# A nanobody against a Campylobacterales beta-lactamase

The surface covered by this nanobody was a largely helical face of a Campylobacterales beta-lactamase, mixing aromatic side chains with amides and charged groups. All effects on binding were computed from modelled structures, and neither structures nor outcomes were measured.

Target sequence: MLSEAIAFYNQNEFAKALPIFQKLANEKNSEAQFYLGMMYENGEGVFCNIETAKSWYRKASRGRNPDADFRLQSIDQKTNCRC

Starting nanobody: QVQLVESGGGSVQAGGSLRLSCAASGNTSSIKAYGWFRQAPGKEREGVAALFLLFDSTYYADSVKGRFTVSLDNAKNTVYLQMNSLKPEDTALYYCAADTSRYIPIGGILYTMDYWGQGTQVTVSA

Predicted starting complex, target first:
């Protein structure tokens, strides 16, 4: 399920990836939480929301996801989305 | 479809600097990330730095943080690695790589970049 969602995400099939990532993220899968954070940071399949993105990244970081740590260090004080 | 050509390698004494260049050609609009990798004799290839275009953000391995800087000249499709305060342990064959996936995880090492250059040698003498 996770690898399928990542494949959809990398093919820009966000509508297919989103429900899978949401399910897994709610089940505390830290990698899915990280991908969901990216989708909110960049408005991919959802309206962009930097605070929601940070919230998901923090959850992923609690699960020891190093990519989330990277994003939290780099997602500086932005309150606006990239478009 | 994408070709990468590194240049700028050479020999330098410890404490010196070098700037590597990687010229990308072909279907460069599909590139989402660039990376610099290195392999010292008898060692596994390791990631040195990455530029993620999705975030306009850079990642550096701990061993090079503060000394190396990756940058992109988008008009020339050329990525650079500025290497300062070089140490003998930086001696390696340095590779440029590029990838079309939206994101390459840093937590797994070095995985599969789609395109690779041939490498340029950097030698740092004590």
């Amino acid at each position: 399920m996770l690898s399928e969602a990542i494949a959809f995400y990398n093919q820009n099939e966000f509508a297919k990836a989103l429900p899978i990532f949401q399910k897994l993220a709610n089940e505390k899968n830290s990698e899915a939480q990280f991908y969901l954070g990216m989708m909110y940071e960049n408005g991919e399949g959802v309206f962009c929301n930097i605070e929601t993105a940070k919230s998901w990244y923090r959850k992923a970081s609690r699960g020891r996801n190093p990519d989330a740590d990277f994003r939290l260090q780099s997602i500086d004080q932005k309150t606006n989305c990239r478009c | 479809q994408v070709q990468l050509v590194e240049s700028g390698g050479g020999s330098v004494q410890a404490g010196g600097s070098l700037r590597l260049s990687c010229a990308a050609s072909g279907n460069t609009s599909s590139i989402k990330a660039y990376g610099w990798f290195r392999q010292a004799p008898g060692k596994e290839r390791e990631g040195v730095a990455a530029l993620f275009l999705l975030f306009d953000s850079t990642y550096y391995a701990d061993s090079v943080k503060g000394r190396f800087t990756v940058s992109l000249d988008n008009a020339k499709n050329t990525v650079y690695l500025q290497m300062n305060s070089l140490k003998p342990e930086d001696t390696a064959l340095y590779y440029c790589a590029a990838d079309t996936s939206r994101y390459i995880p840093i937590g797994g090492i070095l995985y599969t970049m789609d395109y690779w250059g041939q490498g340029t040698q950097v030698t740092v003498s004590a």

Numbering ran sequentially along each chain, with no antibody scheme. At the start, the binder's CDR2 lay against target Met38, Glu41, Asn42, Phe70, Arg71 and Arg82, while CDR3 reached from target Tyr9 and Glu44 across to Asp67 and Phe70. Each mutant was built on the running best and compared with it. Swapped residues always belong to the binder.

## The Phe70 and Asn10 sides of the site

The first mutant combined p.Ser57Ala and p.Ile106Leu. Ser57 had hydrogen-bonded to target Arg71, while Ile106 had rested on target Asp67 and Phe70, with a backbone hydrogen bond to Asp67. Predicted affinity was higher, and both swaps were carried forward. Leu106 kept the old contacts, and Ala57 only grazed Phe70 and Arg71. The serine's bond was apparently dispensable, but neither swap could be credited alone.

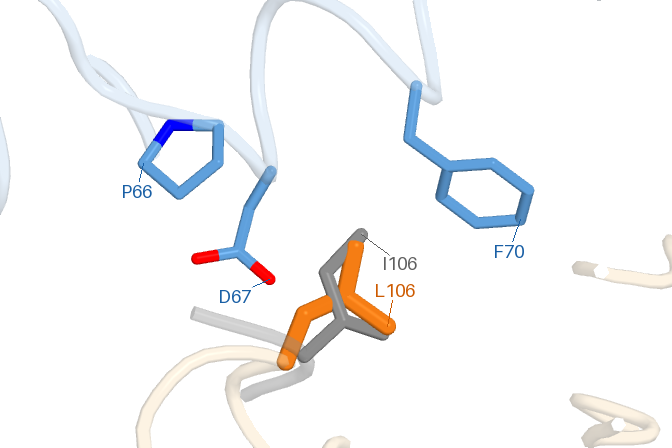
p.Ile106Leu beside target Pro66, Asp67 and Phe70, with the old side chain gray, the new one orange and target residues blue. Each close-up shows one of several predicted models, with close polar atoms joined by dashes; the text counts only contacts that most of the models share.

Next came p.Ser101Asn with p.Arg102Ser. Ser101 had brushed target Asn10. Arg102 had lain against target Tyr9, Asn10 and Phe14, hydrogen-bonded to Asn10 through its backbone and to Asn12, and formed a salt bridge with Glu44. The mutant ranked far worse and had no reliable pose. Losing arginine's reach and charge was a plausible cause, though the pairing left this unproven.

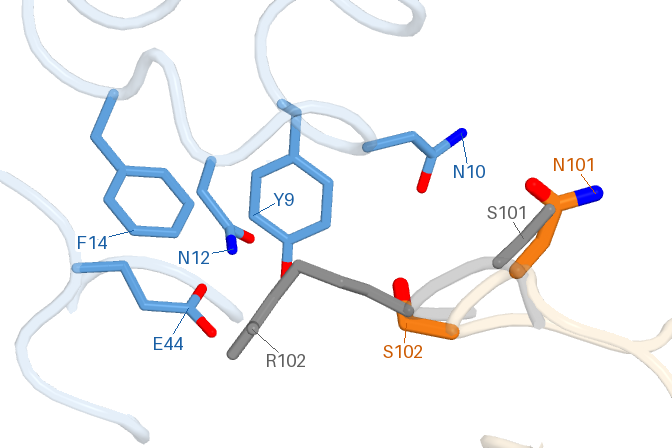
p.Arg102Ser and p.Ser101Asn laid onto the earlier pose, near target Tyr9, Asn10, Asn12, Phe14 and Glu44.

The swap p.Gly107Arg changed a CDR3 residue with no stable target contact. This mutant was expected to be a stronger binder and became the running best. Arg107 found no lasting partner either, but binder Tyr103 gained a backbone hydrogen bond to target Asn10. Replacing a flexible glycine may have steadied the loop.

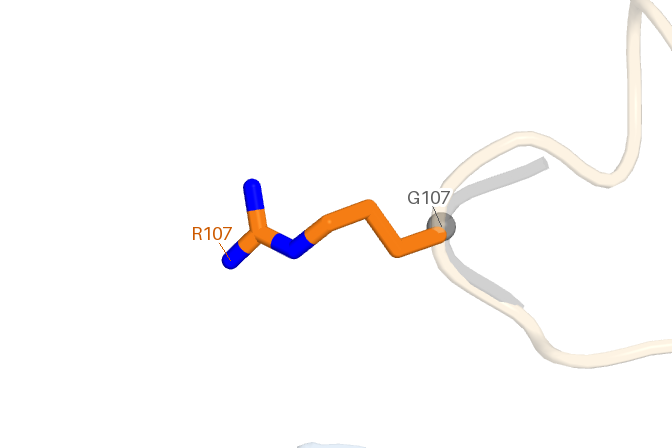
p.Gly107Arg, with no target residue close enough to draw.

## CDR2 and the Met38 patch

One mutant paired p.Phe55Lys with p.Tyr59Trp. Phe55 had packed against target Met38, Glu41 and Arg71, and Tyr59 against target Phe70. Predicted affinity was far lower, and the pose was uncertain. A positive charge near Arg71 or a bulkier ring at Phe70 could each have been responsible.

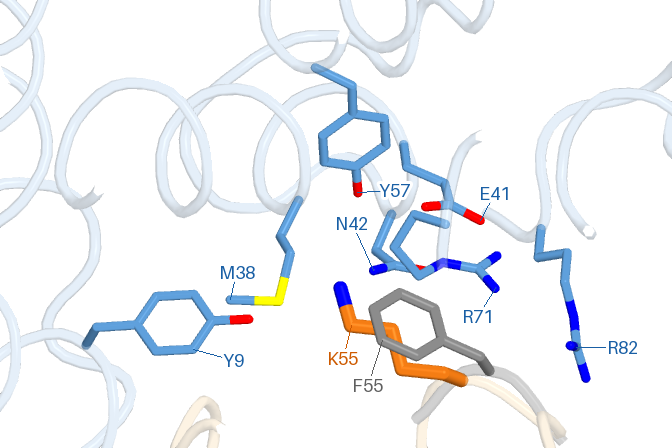
p.Phe55Lys laid onto the earlier pose, near target Met38, Glu41 and Arg71.

On its own, p.Phe55Leu put an aliphatic side chain in place of the ring that covered target Met38, Glu41 and Arg71. It ranked much worse, with no dependable placement. Hydrophobicity alone seemed insufficient at a site that probably suited a broad, flat ring.

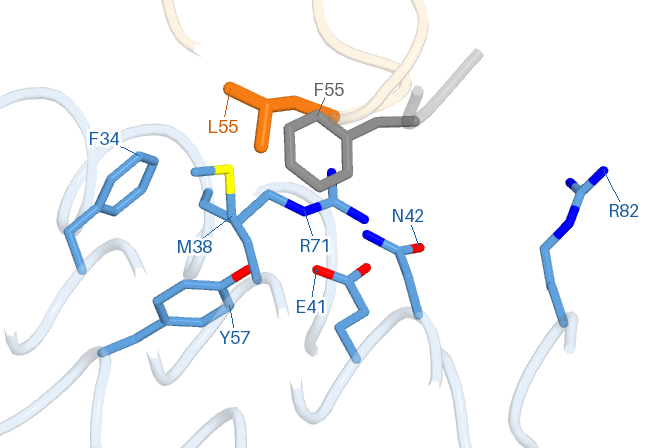
p.Phe55Leu among target Met38, Glu41, Asn42 and Arg71.

## Around Asn10, Asn42 and Glu44

With p.Ser101Leu, a small polar residue lying against target Asn10 became larger and nonpolar. A weaker binder was expected. Leu101 still touched Asn10, but binder Tyr103 lost its backbone bond to that residue, so the added bulk may have nudged the loop.

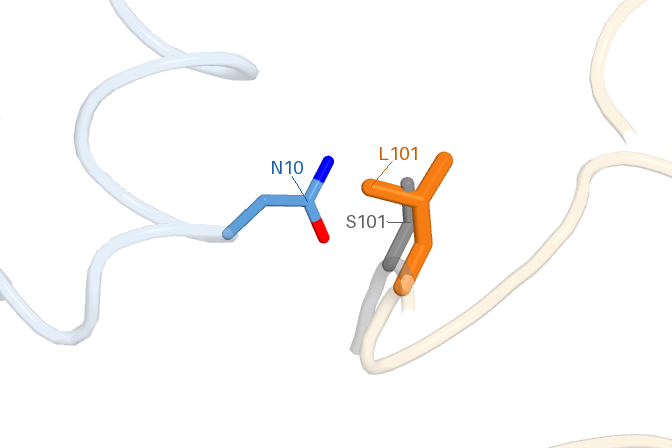
p.Ser101Leu next to target Asn10.

The swap p.Arg102Glu reversed the charge of the residue that paired with target Glu44 and contacted Tyr9, Asn10, Asn12 and Phe14. Predicted affinity fell sharply, and no trustworthy pose emerged. Glutamate would probably repel Glu44 and, like serine, could not replace arginine's long, hydrogen-donating side chain.

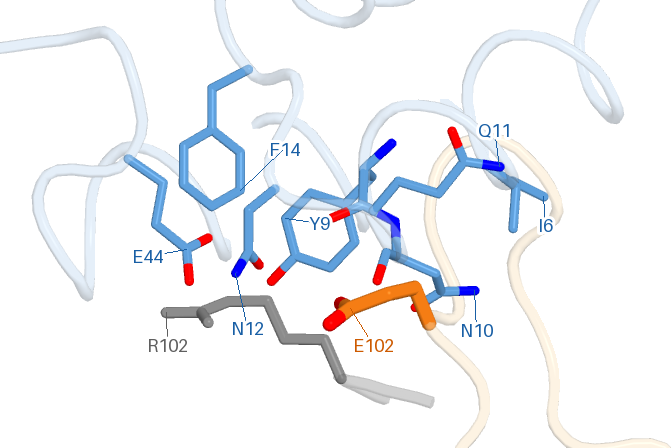
p.Arg102Glu laid onto the earlier pose, near target Tyr9, Asn12, Phe14 and Glu44.

In CDR2, p.Leu54Glu altered the residue resting on target Asn42. The ranking was far worse, and the complex could not be modelled with confidence. An acid may have been costly in a partly enclosed spot near target Met38 and Glu44.

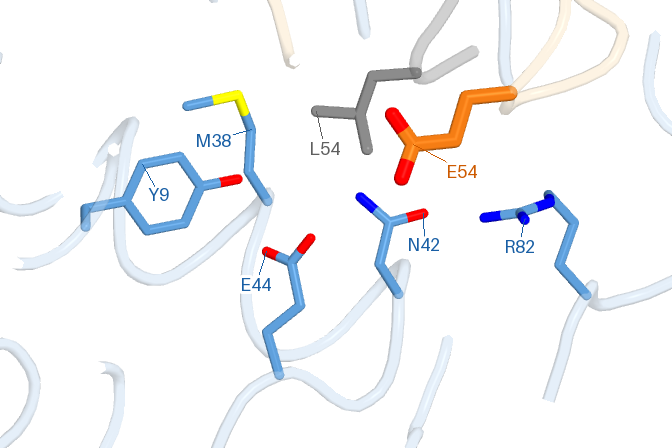
p.Leu54Glu near target Tyr9, Met38, Asn42 and Glu44.

## The aromatic contacts

The swaps p.Phe52Gln and p.Tyr103Arg were made together. Phe52 had leaned on target Phe70. Tyr103 had packed against target Phe34, Met38 and Asp67, hydrogen-bonding to Asp67 and, by its backbone, to Asn10. This mutant was expected to be a much weaker binder, and its pose was unresolved. Lost ring packing was a likely reason, though the two positions could not be separated.

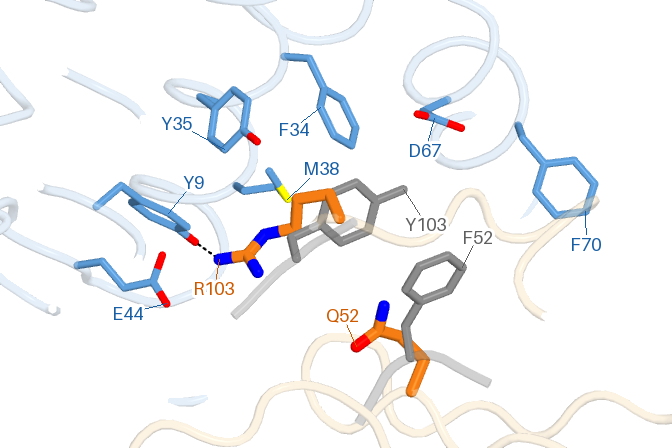
p.Tyr103Arg and p.Phe52Gln near target Phe34, Met38, Asp67 and Phe70.

Another pair, p.Tyr59Ile and p.Tyr103Ser, replaced the tyrosine on target Phe70 and the one over target Phe34, Met38 and Asp67. It ranked far worse, without a credible pose. Serine was probably too short to fill the Tyr103 site, but Ile59 may also have contributed.

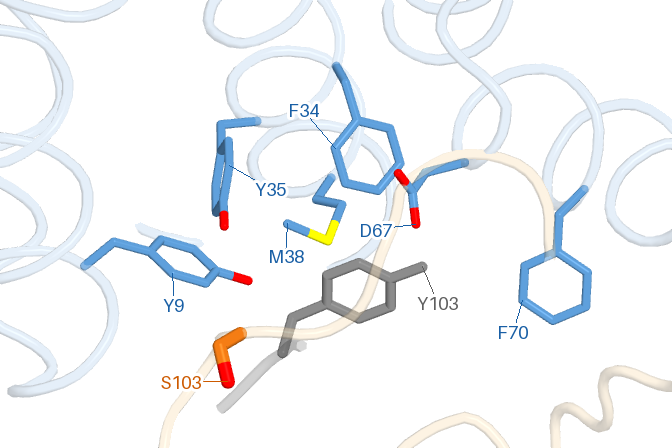
p.Tyr103Ser laid onto the earlier pose, near target Phe34, Met38 and Asp67.

## Leu54, Phe55 and the loop periphery

The swap p.Leu54Tyr introduced a ring where leucine had met target Asn42. Predicted affinity was much lower, with no settled binding mode. Taken with the glutamate result, this suggested little tolerance for either bulk or polarity.

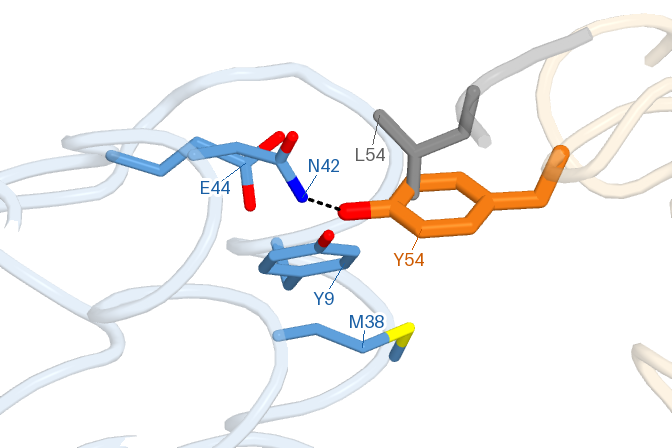
p.Leu54Tyr near target Tyr9, Met38, Asn42 and Glu44.

Late in CDR3, p.Asp114Ser removed a charge that had no persistent target partner. The mutant ranked better and became the running best. Ser114 also stayed clear of the target, and binder Tyr103 lost its backbone bond to target Asn10. The contacts did not explain the gain, but that bond was evidently not essential.

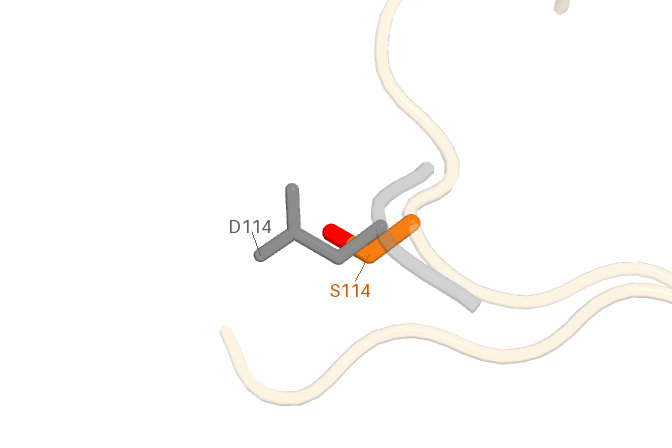
p.Asp114Ser, with no target residue within drawing range.

On this background, p.Phe55Leu again replaced the ring against target Met38, Glu41 and Arg71. Predicted affinity was lower, though this time a pose was obtained. Leu55 retained only Arg71, and binder Leu54 lost target Asn42. Added packing of binder Arg102 on target Asn10 and binder Leu106 on target Phe70 apparently did not make up for the reduced coverage.

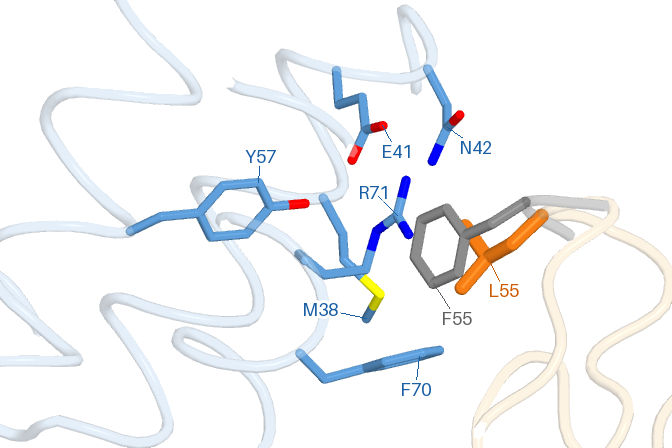
p.Phe55Leu near target Met38, Glu41, Asn42 and Arg71.

The swap p.Leu54Ile shifted the branch point of the side chain on target Asn42. It ranked about the same and was not kept. Ile54 made only glancing contact with target Tyr9 and Asn42, while binder Arg107 gained packing on target Pro66. Similar size and hydrophobicity probably explained the tolerance.

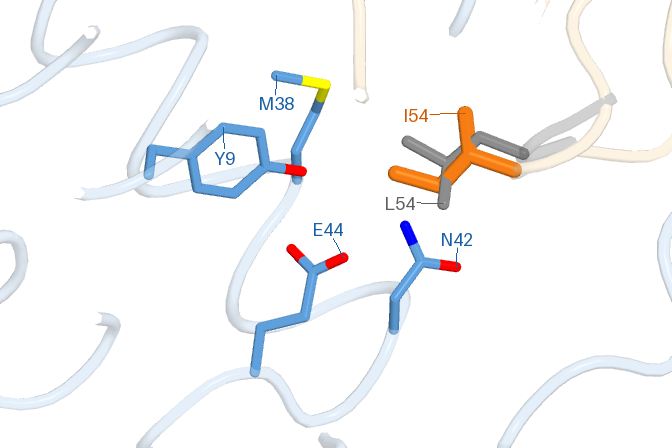
p.Leu54Ile near target Tyr9, Met38 and Asn42.

Then p.Phe55Leu was joined by p.Tyr111Ser. Phe55 had covered target Met38, Glu41 and Arg71, whereas Tyr111 had no regular target contact. A far weaker binder was expected, and the pose was unreliable. Tyr111 may have supported CDR3, but Leu55 had already been costly alone.

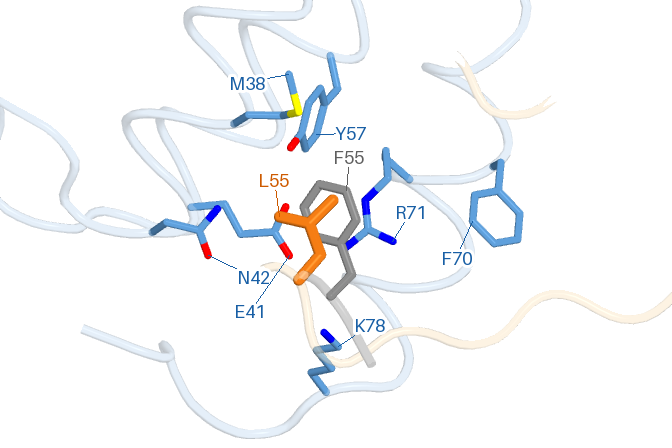
p.Phe55Leu with target Met38, Glu41 and Arg71 nearby.

In CDR1, p.Ser29Phe enlarged a residue that made no sustained contact with the target. Predicted affinity was essentially unchanged, and the running best stood. Phe29 gained no partner, probably lying too far from the interface.

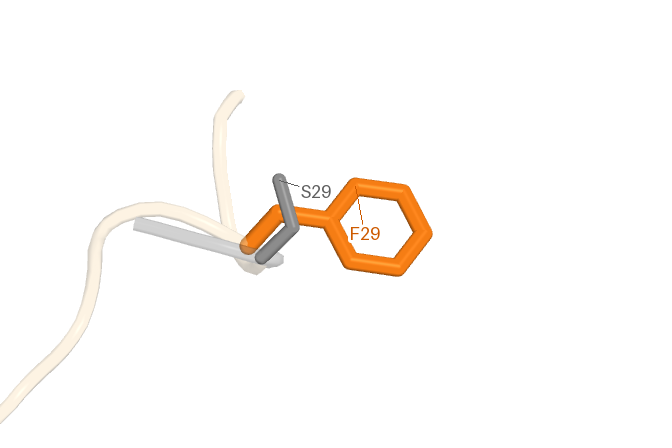
p.Ser29Phe, with no target residue near enough to show.

At the base of CDR3, p.Asp99Ser changed another residue without a steady target partner. The mutant ranked far worse and could not be placed with confidence. Interface contacts offered no explanation, though Asp99 may have helped hold the loop's shape.

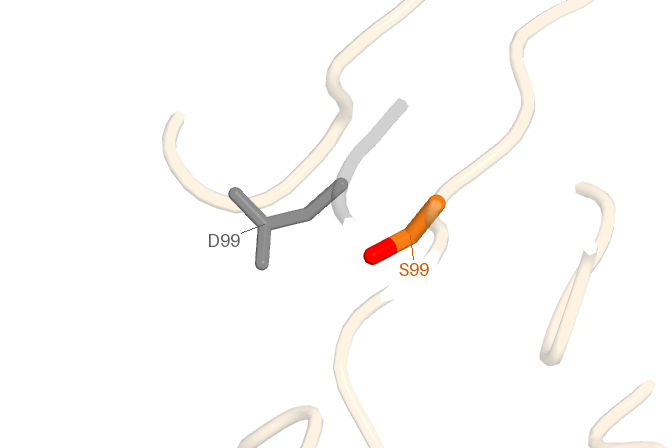
p.Asp99Ser, with no target residue close enough to appear.

## Paired swaps across CDR2 and CDR3

The combination of p.Leu54Asn and p.Leu106Phe changed the leucine on target Asn42 and the leucine that packed against target Asp67 and bonded to it through the backbone. Predicted affinity was far lower, leaving the pose in doubt. A polar residue at 54 fitted the earlier losses there, but crowding by Phe106 was also possible.

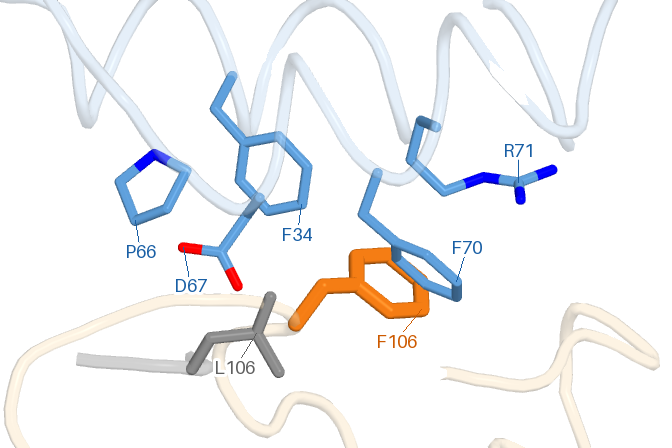
p.Leu106Phe laid onto the earlier pose, near target Pro66, Asp67 and Phe70.

Another mutant brought together p.Phe55Leu and p.Ser101Leu. Phe55 had sat on target Met38, Glu41 and Arg71, and Ser101 had lightly touched target Asn10. It ranked much worse. Leu55 kept only Met38, Leu101 packed on Asn10, and binder Leu54 lost target Asn42. Binder Arg102, Leu106 and Arg107 gained packing on target Asn10, Phe70 and Pro66, respectively. Each swap had been unfavorable alone, so their costs probably combined.

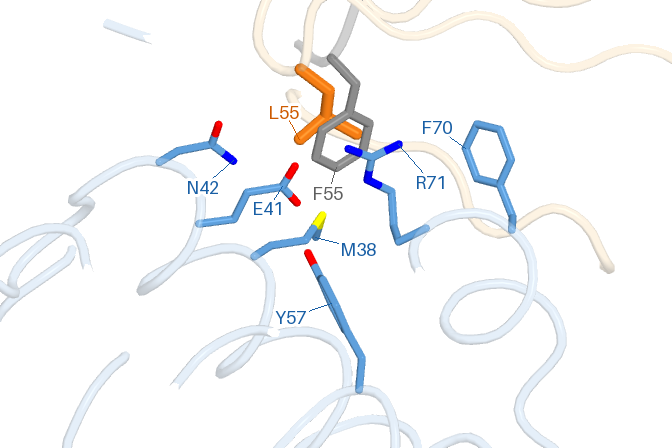
p.Phe55Leu beside target Met38, Glu41, Asn42 and Arg71.

## What the target wants from a binder

The overall best design carried p.Ser57Ala, p.Ile106Leu, p.Gly107Arg and p.Asp114Ser. It ranked far better than the start, and its interface was predicted with confidence.

Final nanobody: QVQLVESGGGSVQAGGSLRLSCAASGNTSSIKAYGWFRQAPGKEREGVAALFLLFDATYYADSVKGRFTVSLDNAKNTVYLQMNSLKPEDTALYYCAADTSRYIPLRGILYTMSYWGQGTQVTVSA

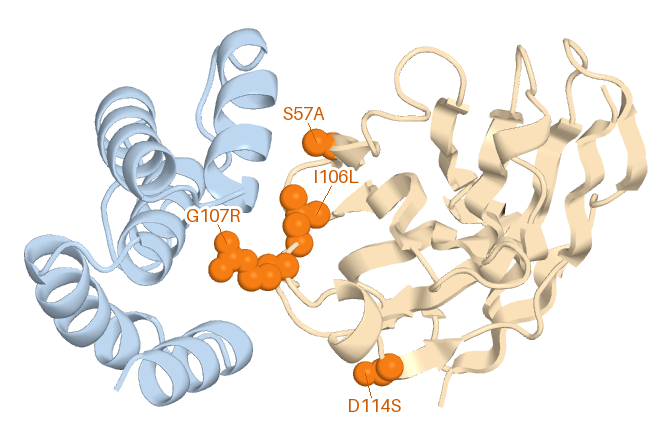
The whole final complex, with the target pale blue, the binder pale orange and side chains that differ from the start as orange spheres.

The predictions favored arginine at binder position 102, spanning target Tyr9 and Phe14 to reach Asn12 and Glu44. They favored phenylalanine at 55 over target Met38, Glu41 and Arg71, and a medium aliphatic residue at 54 beside target Asn42.

Binder Tyr103 supplied a ring for target Phe34 and Met38 and a hydrogen bond for Asp67, which binder Leu106 also engaged. Binder Phe52, Ala57 and Tyr59 surrounded target Phe70. These five positions were changed only in pairs, so their individual needs were less certain.

Away from the main contacts, the predictions preferred Arg107 and Ser114 and supported keeping Asp99. They argued against an acid at 102, charge or a large ring at 54, leucine at 55 or 101, and stripping the aromatic side chains from the interface.